# Covering the Y80 helix of a nucleotidyltransferase: a minibinder notebook

The surface to be covered is one exposed helix of the target and its flanks. The helix offers F74, L78 and M81 as greasy footholds, with Q77 and D75 among them and a basic cluster, R82, R84 and R85, toward its far end. D72 sits in the loop just before it, T89 in a loop after it, and E92 and P93 on a neighboring strand. The target is a nucleotidyltransferase from unclassified Eubacteriales, and the chain shown may be one domain of it.

Target sequence: MRVEIIIGGGVESMADGVIELIVTIVEDYAREIRKRENEVAGIYLYGSYAKGVSSSDSDIDVAIVIDRKEVDVFDEQLKYMRYRRKIDTRIEPHIFIKDELSSDIFWGSIKNQLIKIA

The binder is a 71-residue minibinder built from three helices. Helix 1 supplies most of the contacts, from L10 to K29. L49 and K52 on helix 2, F53 in the following loop, and E57 and F61 on helix 3 supply the rest.

Starting design, the first baseline: QVEVPEELQLIRSDLAIIVAQHGESVKEKVEAHAEKQGVSFEQAATEVLKSKFTEEELRIFLELFFEWLAQ

Structure prediction before any mutation:
């Protein structure tokens, strides 16, 4: 499934085509995750690609929100890093706990740039 | 046995990202374990992390983690 996102004015036509390709990659990643995980509340693109300021060397920043009480974020990070290996190694997952979002400072800094993938 | 240099580079790249993101949390857990068990920080790091990694991953992670700590 392809998600088309409107990027603010002043971004060149390359940003439109680039974001579509990146969204497709993250959709593939989300499908891989959903095959194995049923406690993921949301999967989002953020960072330079979501903001339309990316370069060919940019990481693909992906926020993964887990809806589970007993979560070891380190173990989850390791697992989601392993899932990206057959998709695209530019993907950089960052794990969030749903019940802790309101107090998570990093989440607060990115929540207005999120593009929901799954 | 690992015969694929590309796979090792991917593993190392993954672990470097994890150290960058989680180094402080790991340090805190290792410090607590070292104090509780009466062992060195290095021994505590091995004990805390060994169940999360293969032997090769653990060696790589510890190398990156100790390098990160020294910065």

All structures and outcomes here are computed by a structure prediction model; no assay has measured any of them.

## L49D and F53Y

After L49D and F53Y, the binder is predicted to show a large loss in affinity relative to the baseline. In the baseline, L49 on helix 2 rests against the target's F74, and F53 in the next loop touches F74 and L78. The model finds no dependable placement for the variant, so its new contacts can't be read. A likely reason is polarity: an acid and a hydroxyl enter a greasy patch. The baseline stays, and the two changes aren't separated.

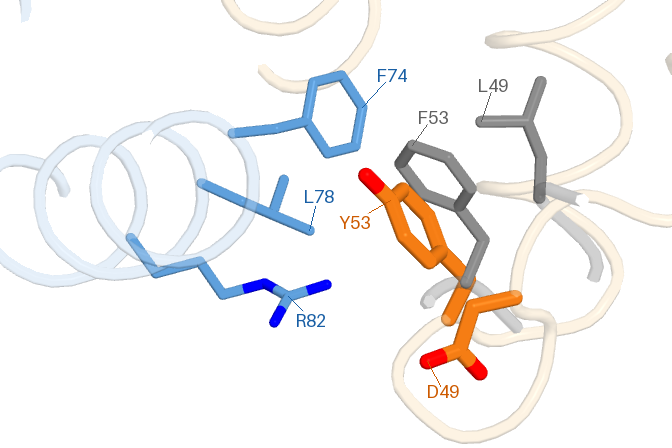
Close-up of L49D and F53Y laid onto the earlier design's pose, with old side chains in gray, new ones in orange, and the target's F74, L78 and R82 in blue. Each close-up shows one of several predicted models, with close polar atoms joined by dashes; a bond that most other predictions lack is treated as absent in the text.

## V2Y and S13D

V2Y and S13D yield a binder that, compared to the baseline, is predicted to grip the target about as firmly. V2, in the loop before helix 1, and S13, on helix 1, have no lasting target contact, and neither do Y2 and D13. The binder's H22 loses its touch on V73, at no visible cost. Positions that make no contact probably have little to lose. The baseline is kept.

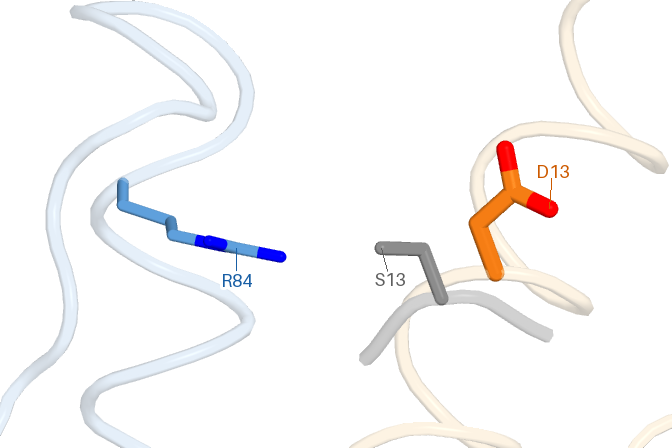
Close-up of S13D on the binder, with the target's R84.

## D14E and I18R

For D14E and I18R, predicted binding to the target is far lower. D14 on helix 1 touches M81 and forms salt bridges with R84 and R85; I18, one turn along, nestles among F74, L78 and M81. The variant has no trustworthy modelled pose. E14 keeps the acid's charge, so the likelier problem is I18R, which brings a charge into a nonpolar pocket. That is an inference, since the changes come together. The baseline is unchanged.

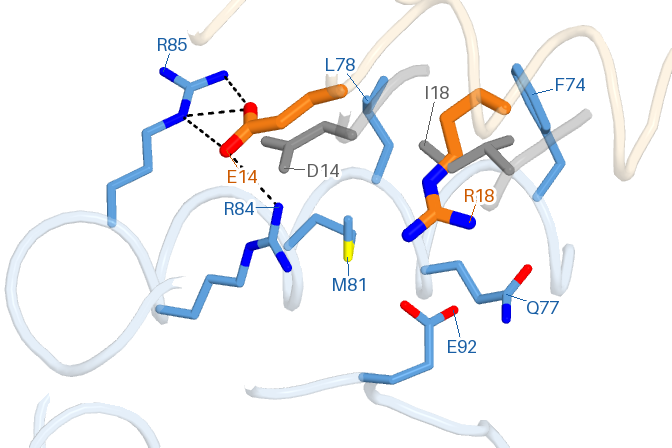
Close-up of D14E and I18R, with the target's F74, Q77, L78, M81, R84, R85 and E92.

## L10S and F53W

Here's the takeaway for L10S and F53W: predicted binding deteriorates badly. L10, near the start of helix 1, lies against T89, while F53 covers F74 and L78. With both replaced, the model can't place the binder reliably. Serine offers less greasy surface than leucine, and tryptophan may be too large for the space phenylalanine fills; either could contribute. The baseline remains.

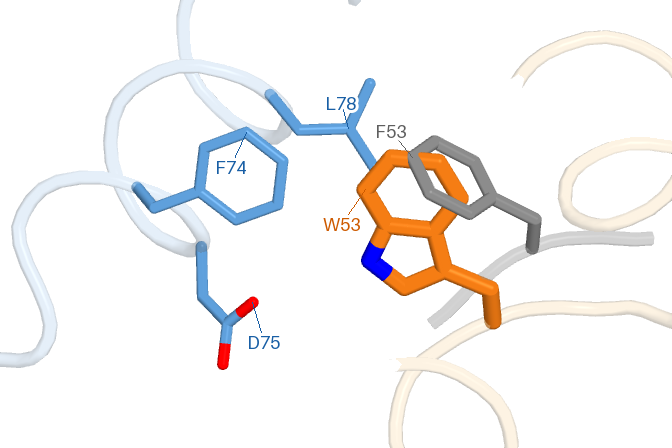
Close-up of F53W on the binder, with the target's F74, D75 and L78.

## D14E and Q21L

After D14E and Q21L, the binder is predicted to show a large gain in affinity over the baseline. E14 keeps the salt bridges to R84 and R85 and the contact with M81, and now also lies along both arginines. Q21, on helix 1, gives up hydrogen bonds to Q77 and E92; L21 only grazes Q77, E92, P93 and H94. Nearby, the binder's H22 gains a hydrogen bond to Q77. The longer acid may reach the arginines more fully, but the gain belongs to the pair. Both changes carry forward into the new baseline.

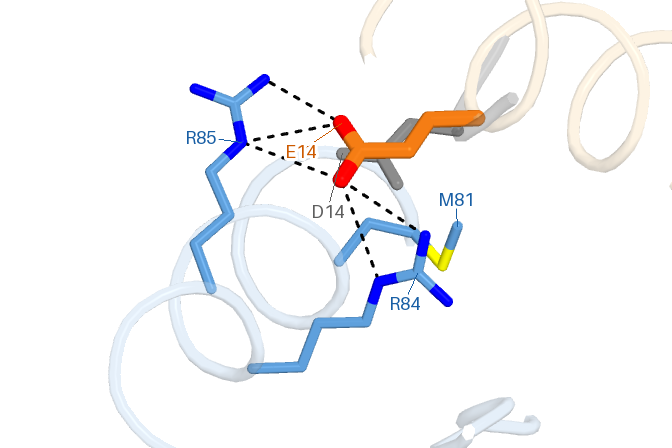
Close-up of D14E on the binder, with the target's M81, R84 and R85.

## H22N and F61L

H22N and F61L yield a binder that, compared to the baseline, is predicted to grip the target far less firmly. H22 touches V73, F74 and Q77 and hydrogen-bonds to Q77; F61 on helix 3 meets F74 from another side. No reliable pose emerges for the variant. Both changes shed an aromatic ring beside F74, a plausible shared cost. The baseline holds.

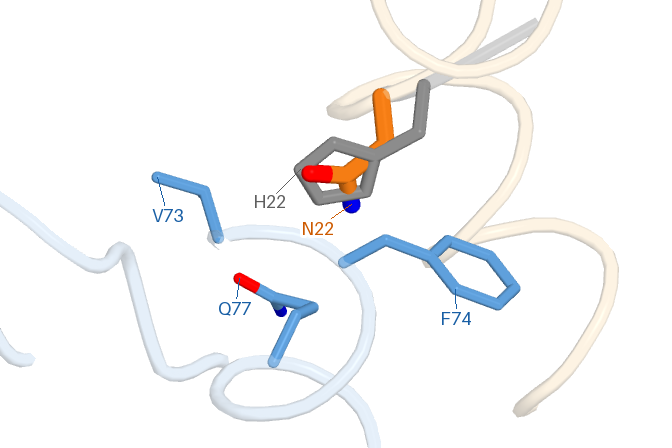
Close-up of H22N on the binder, with the target's V73, F74 and Q77.

## L10I and A20R

For L10I and A20R, predicted binding to the target is higher. I10 loses the lasting contact with T89 that L10 had. A20, on helix 1, touches nothing on the target, whereas R20 forms a salt bridge with E92. E14 drops its contact along R84 but keeps its salt bridges. The new pairing of opposite charges is the likeliest source of the gain, though the changes weren't tested apart. Both join the baseline.

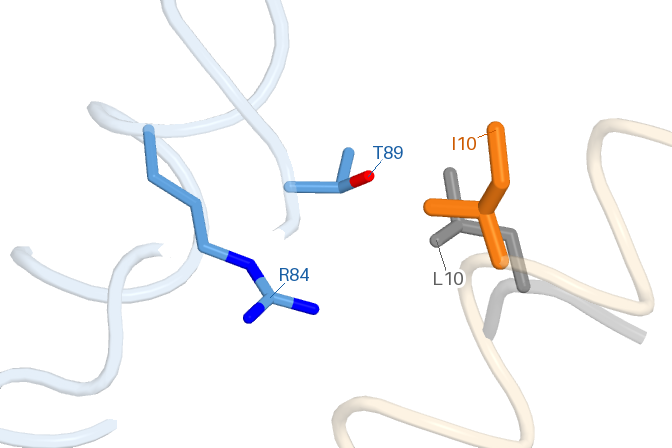
Close-up of L10I on the binder, with the target's R84 and T89.

## H22N and K52E

Here's the takeaway for H22N and K52E: predicted binding deteriorates sharply. N22 still touches F74 but loses both the contact and the hydrogen bond with Q77. K52 on helix 2 forms salt bridges with D72 and D75; E52 loses them and sits near D75 with the same charge, though it still touches F74 and its backbone hydrogen-bonds to R82. Repulsion between acids probably accounts for part of the loss. The baseline is retained.

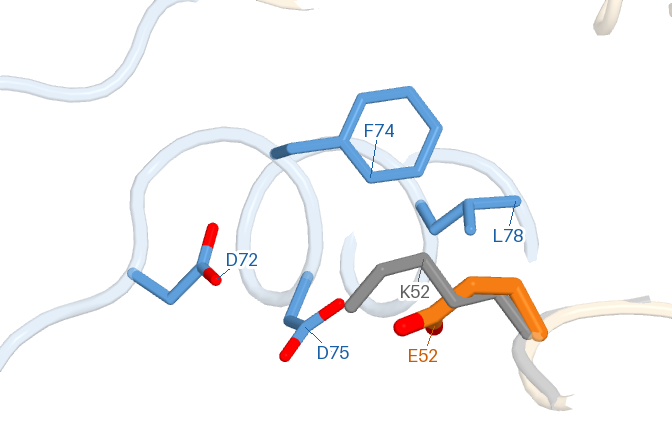
Close-up of K52E on the binder, with the target's D72, F74, D75 and L78.

## L15Y and E14Q

After L15Y and E14Q, the binder is predicted to show a large loss in affinity relative to the baseline. L15 on helix 1 only grazes L78, but E14 touches M81 and R85 and holds salt bridges to R84 and R85. The variant's pose is too uncertain to interpret. Glutamine has no charge to offer the arginines, which may explain much of it; the bulk of Y15 could also matter. The baseline stands.

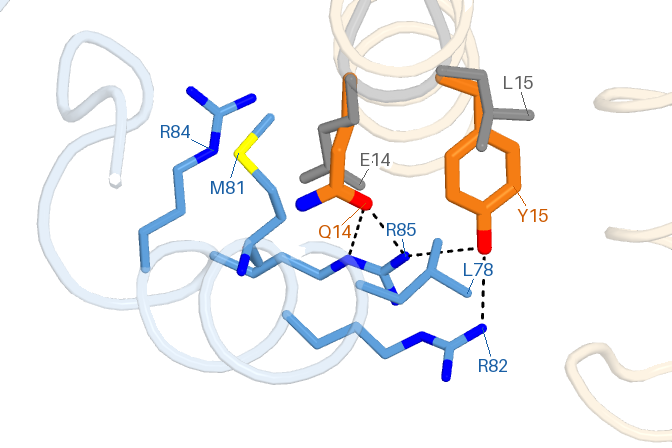
Close-up of E14Q and L15Y, with the target's L78, M81, R82, R84 and R85.

## E14R and I17L

E14R and I17L yield a binder that, compared to the baseline, is predicted to grip the target far less firmly. E14 is again the residue paired with R84 and R85, and I17 on helix 1 touches M81 and E92. The model offers no firm placement. R14 would put a positive charge among positive charges, a likely source of repulsion, while I17L is a milder swap whose share is unknown. The baseline doesn't move.

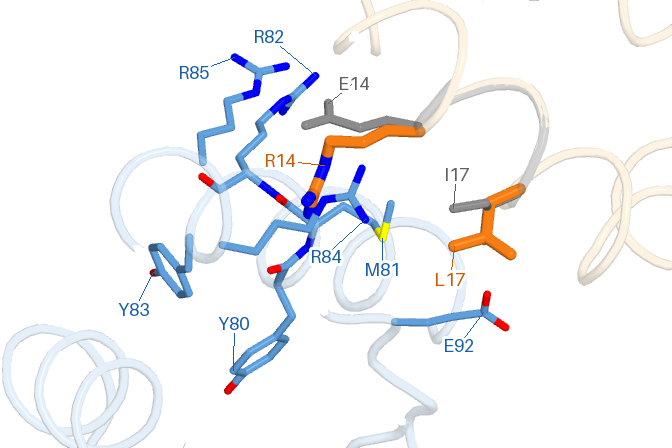
Close-up of E14R and I17L laid onto the earlier design's pose, with the target's Y80, M81, R82, Y83, R84, R85 and E92.

## L49K and F61Y

For L49K and F61Y, predicted binding to the target is far lower. K49 and Y61 both still touch F74, as L49 and F61 do, but the neighboring K52 loses its contact with that ring. Surviving contacts alone don't explain so large a drop. Placing a charge and a hydroxyl in greasy surroundings may be the cost. The baseline is kept.

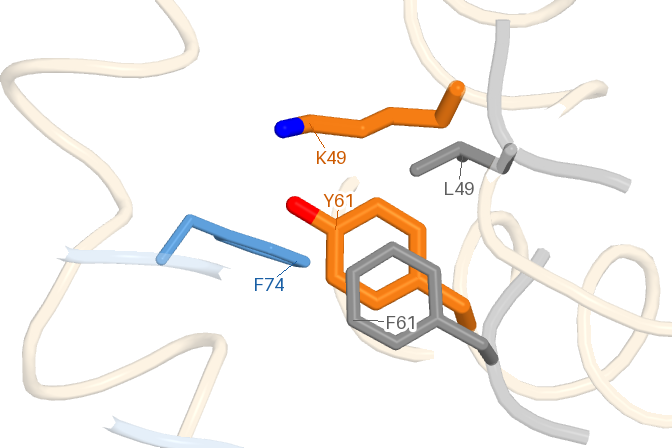
Close-up of L49K and F61Y, with the target's F74.

## L21V and F53T

Here's the takeaway for L21V and F53T: predicted binding deteriorates greatly. L21 has only glancing contact with Q77, E92, P93 and H94, while F53 is settled against F74 and L78. No pose can be trusted for the variant. Threonine is smaller and lacks the aromatic ring, so F53T is the more likely culprit, though valine's part isn't isolated. The baseline persists.

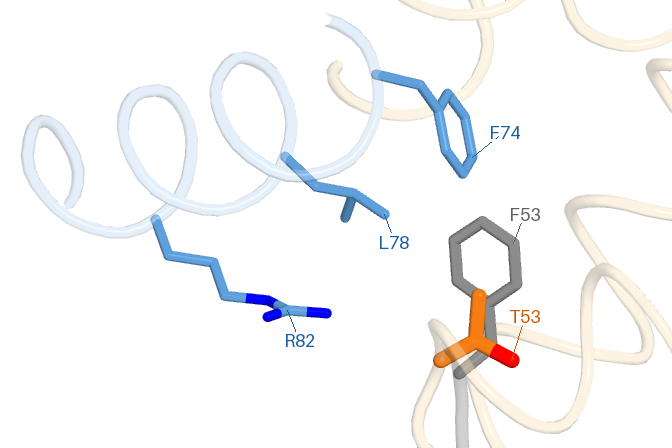
Close-up of F53T on the binder, with the target's F74, L78 and R82.

## V26N and E57Q

After V26N and E57Q, the binder is predicted to show a large loss in affinity relative to the baseline. N26, late in helix 1, still touches F74 as V26 does, but with a polar side chain. E57 on helix 3 has a salt bridge with R82; Q57 has no lasting target contact. Losing that charge pair is the clearest visible change and a probable contributor. The baseline remains in place.

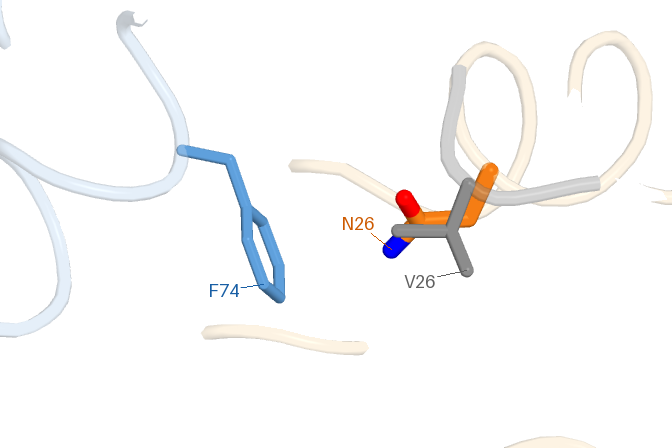
Close-up of V26N on the binder, with the target's F74.

## K29Y and L49W

K29Y and L49W yield a binder that, compared to the baseline, is predicted to grip the target far less firmly. K29, at the end of helix 1's contacts, lies close to D72, and Y29 loses even that. W49 still touches F74. Elsewhere, I10 picks up R85, and I18 trades M81 for Q77. The bulk of tryptophan may have shifted the helices, but the contacts don't settle it. The baseline is unaltered.

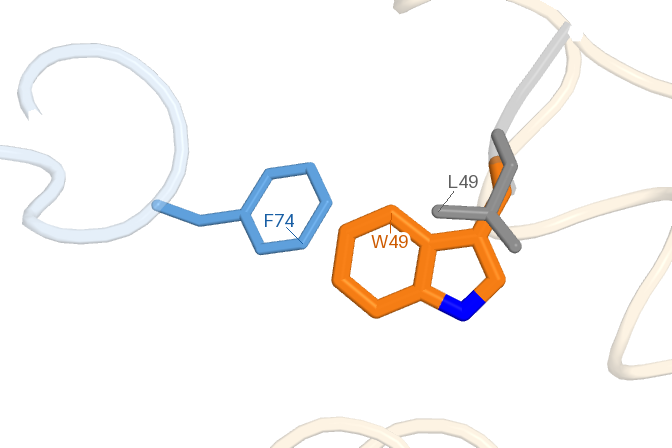
Close-up of L49W on the binder, with the target's F74.

## R20N and H22F

For R20N and H22F, predicted binding to the target is lower. N20 loses the salt bridge to E92. F22 keeps F74 and Q77 and regains V73, but can't make the hydrogen bond H22 forms with Q77. Around them, I17 lets go of E92 and I18 of M81, while E14, L21 and I18 pick up R84, Q77 and Q77 in turn. Lost polar pairing probably outweighs the added greasy contact. The baseline stays.

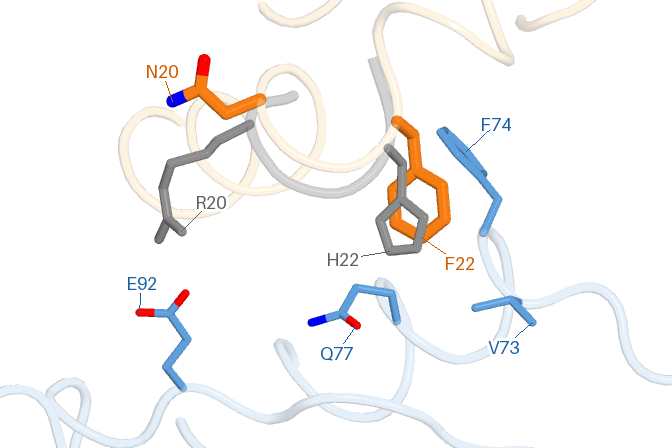
Close-up of R20N and H22F, with the target's V73, F74, Q77 and E92.

## S13Q and K29R

Here's the takeaway for S13Q and K29R: predicted binding improves. S13 only brushes R84, and Q13 does little more, grazing R84 and T89. K29 is merely near D72 in this baseline, whereas R29 forms a salt bridge with it. That firmer charge pairing is the likelier reason, though the two changes arrive together. Both carry forward as the new baseline.

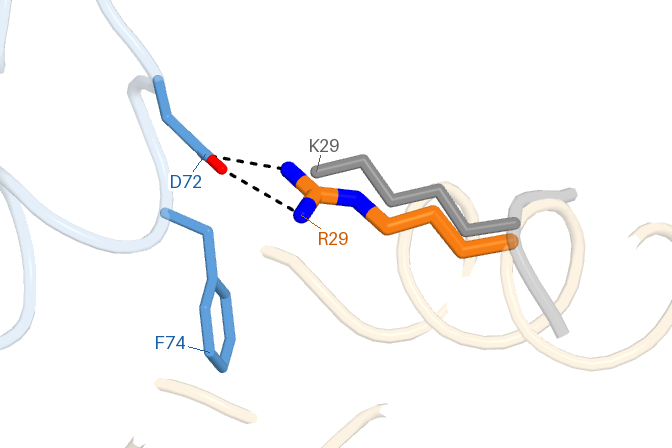
Close-up of K29R on the binder, with the target's D72 and F74.

## E14P and F61Y

After E14P and F61Y, the binder is predicted to show a large loss in affinity relative to the baseline. E14 brings its salt bridges to R84 and R85 and its contact with M81; F61 brings its contact with F74. The variant's pose can't be relied on. Proline removes the charge and also tends to break helices, so E14P is a likely cause, with F61Y's share unresolved. The baseline is final.

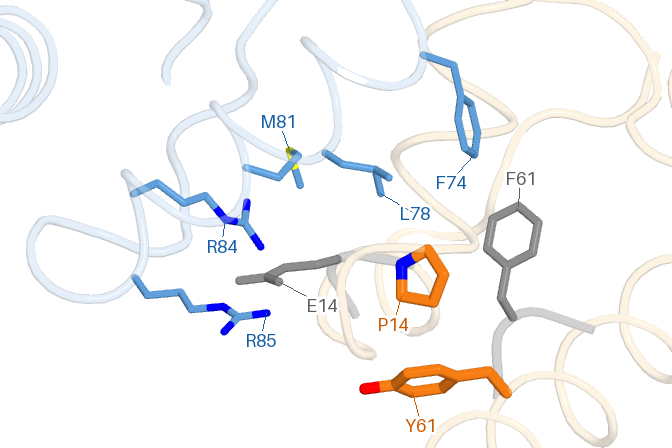
Close-up of E14P and F61Y laid onto the earlier design's pose, with the target's F74, L78, M81, R84 and R85.

## The best design

The overall best carries L10I, S13Q, D14E, A20R, Q21L and K29R, and is predicted to bind far better than the start.

Final design: QVEVPEELQIIRQELAIIVRLHGESVKERVEAHAEKQGVSFEQAATEVLKSKFTEEELRIFLELFFEWLAQ

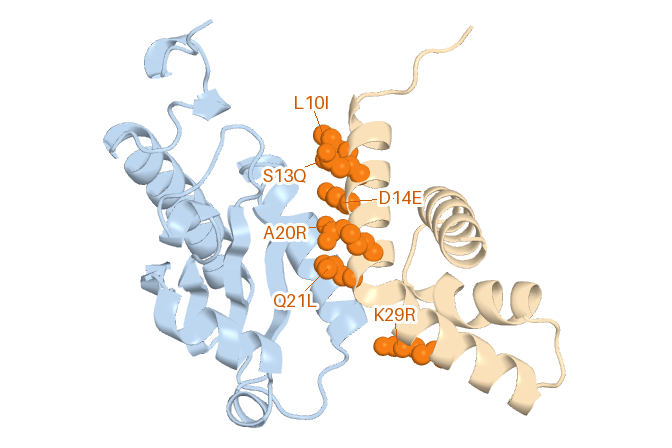
The whole final complex, with the target in pale blue, the binder in pale orange, and the side chains that differ from the start as orange spheres.

## What this target wants from a binder

The predictions favor a greasy center with charges matched around it. F74 is the hub: L49, F53, F61, V26 and I18 all meet it, and every replacement tried at these positions falls in a variant predicted to be far worse. Each was tested alongside another change, so the cost of any one is uncertain, but the safest reading is to keep leucine at 49, phenylalanine at 53 and 61, and compact nonpolar side chains at 18 and 26. I17, against M81, is best left alone too, on thinner evidence.

Around that center, charge should oppose charge. Position 14 wants an acid for R84 and R85, with glutamate in every improved design; neutral, basic and proline replacements all sit in losing variants. E57 suits R82, K52 suits D72 and D75, and the predictions favor arginine at 20 for E92 and at 29 for D72. H22 seems worth keeping for its combined hold on F74 and Q77.

Positions 2 and 13 look tolerant, and position 10 accepts isoleucine. What the predictions warn against is charge or extra polarity against F74, oversized rings at 49 and 53, and like charges facing the target's arginines or aspartates.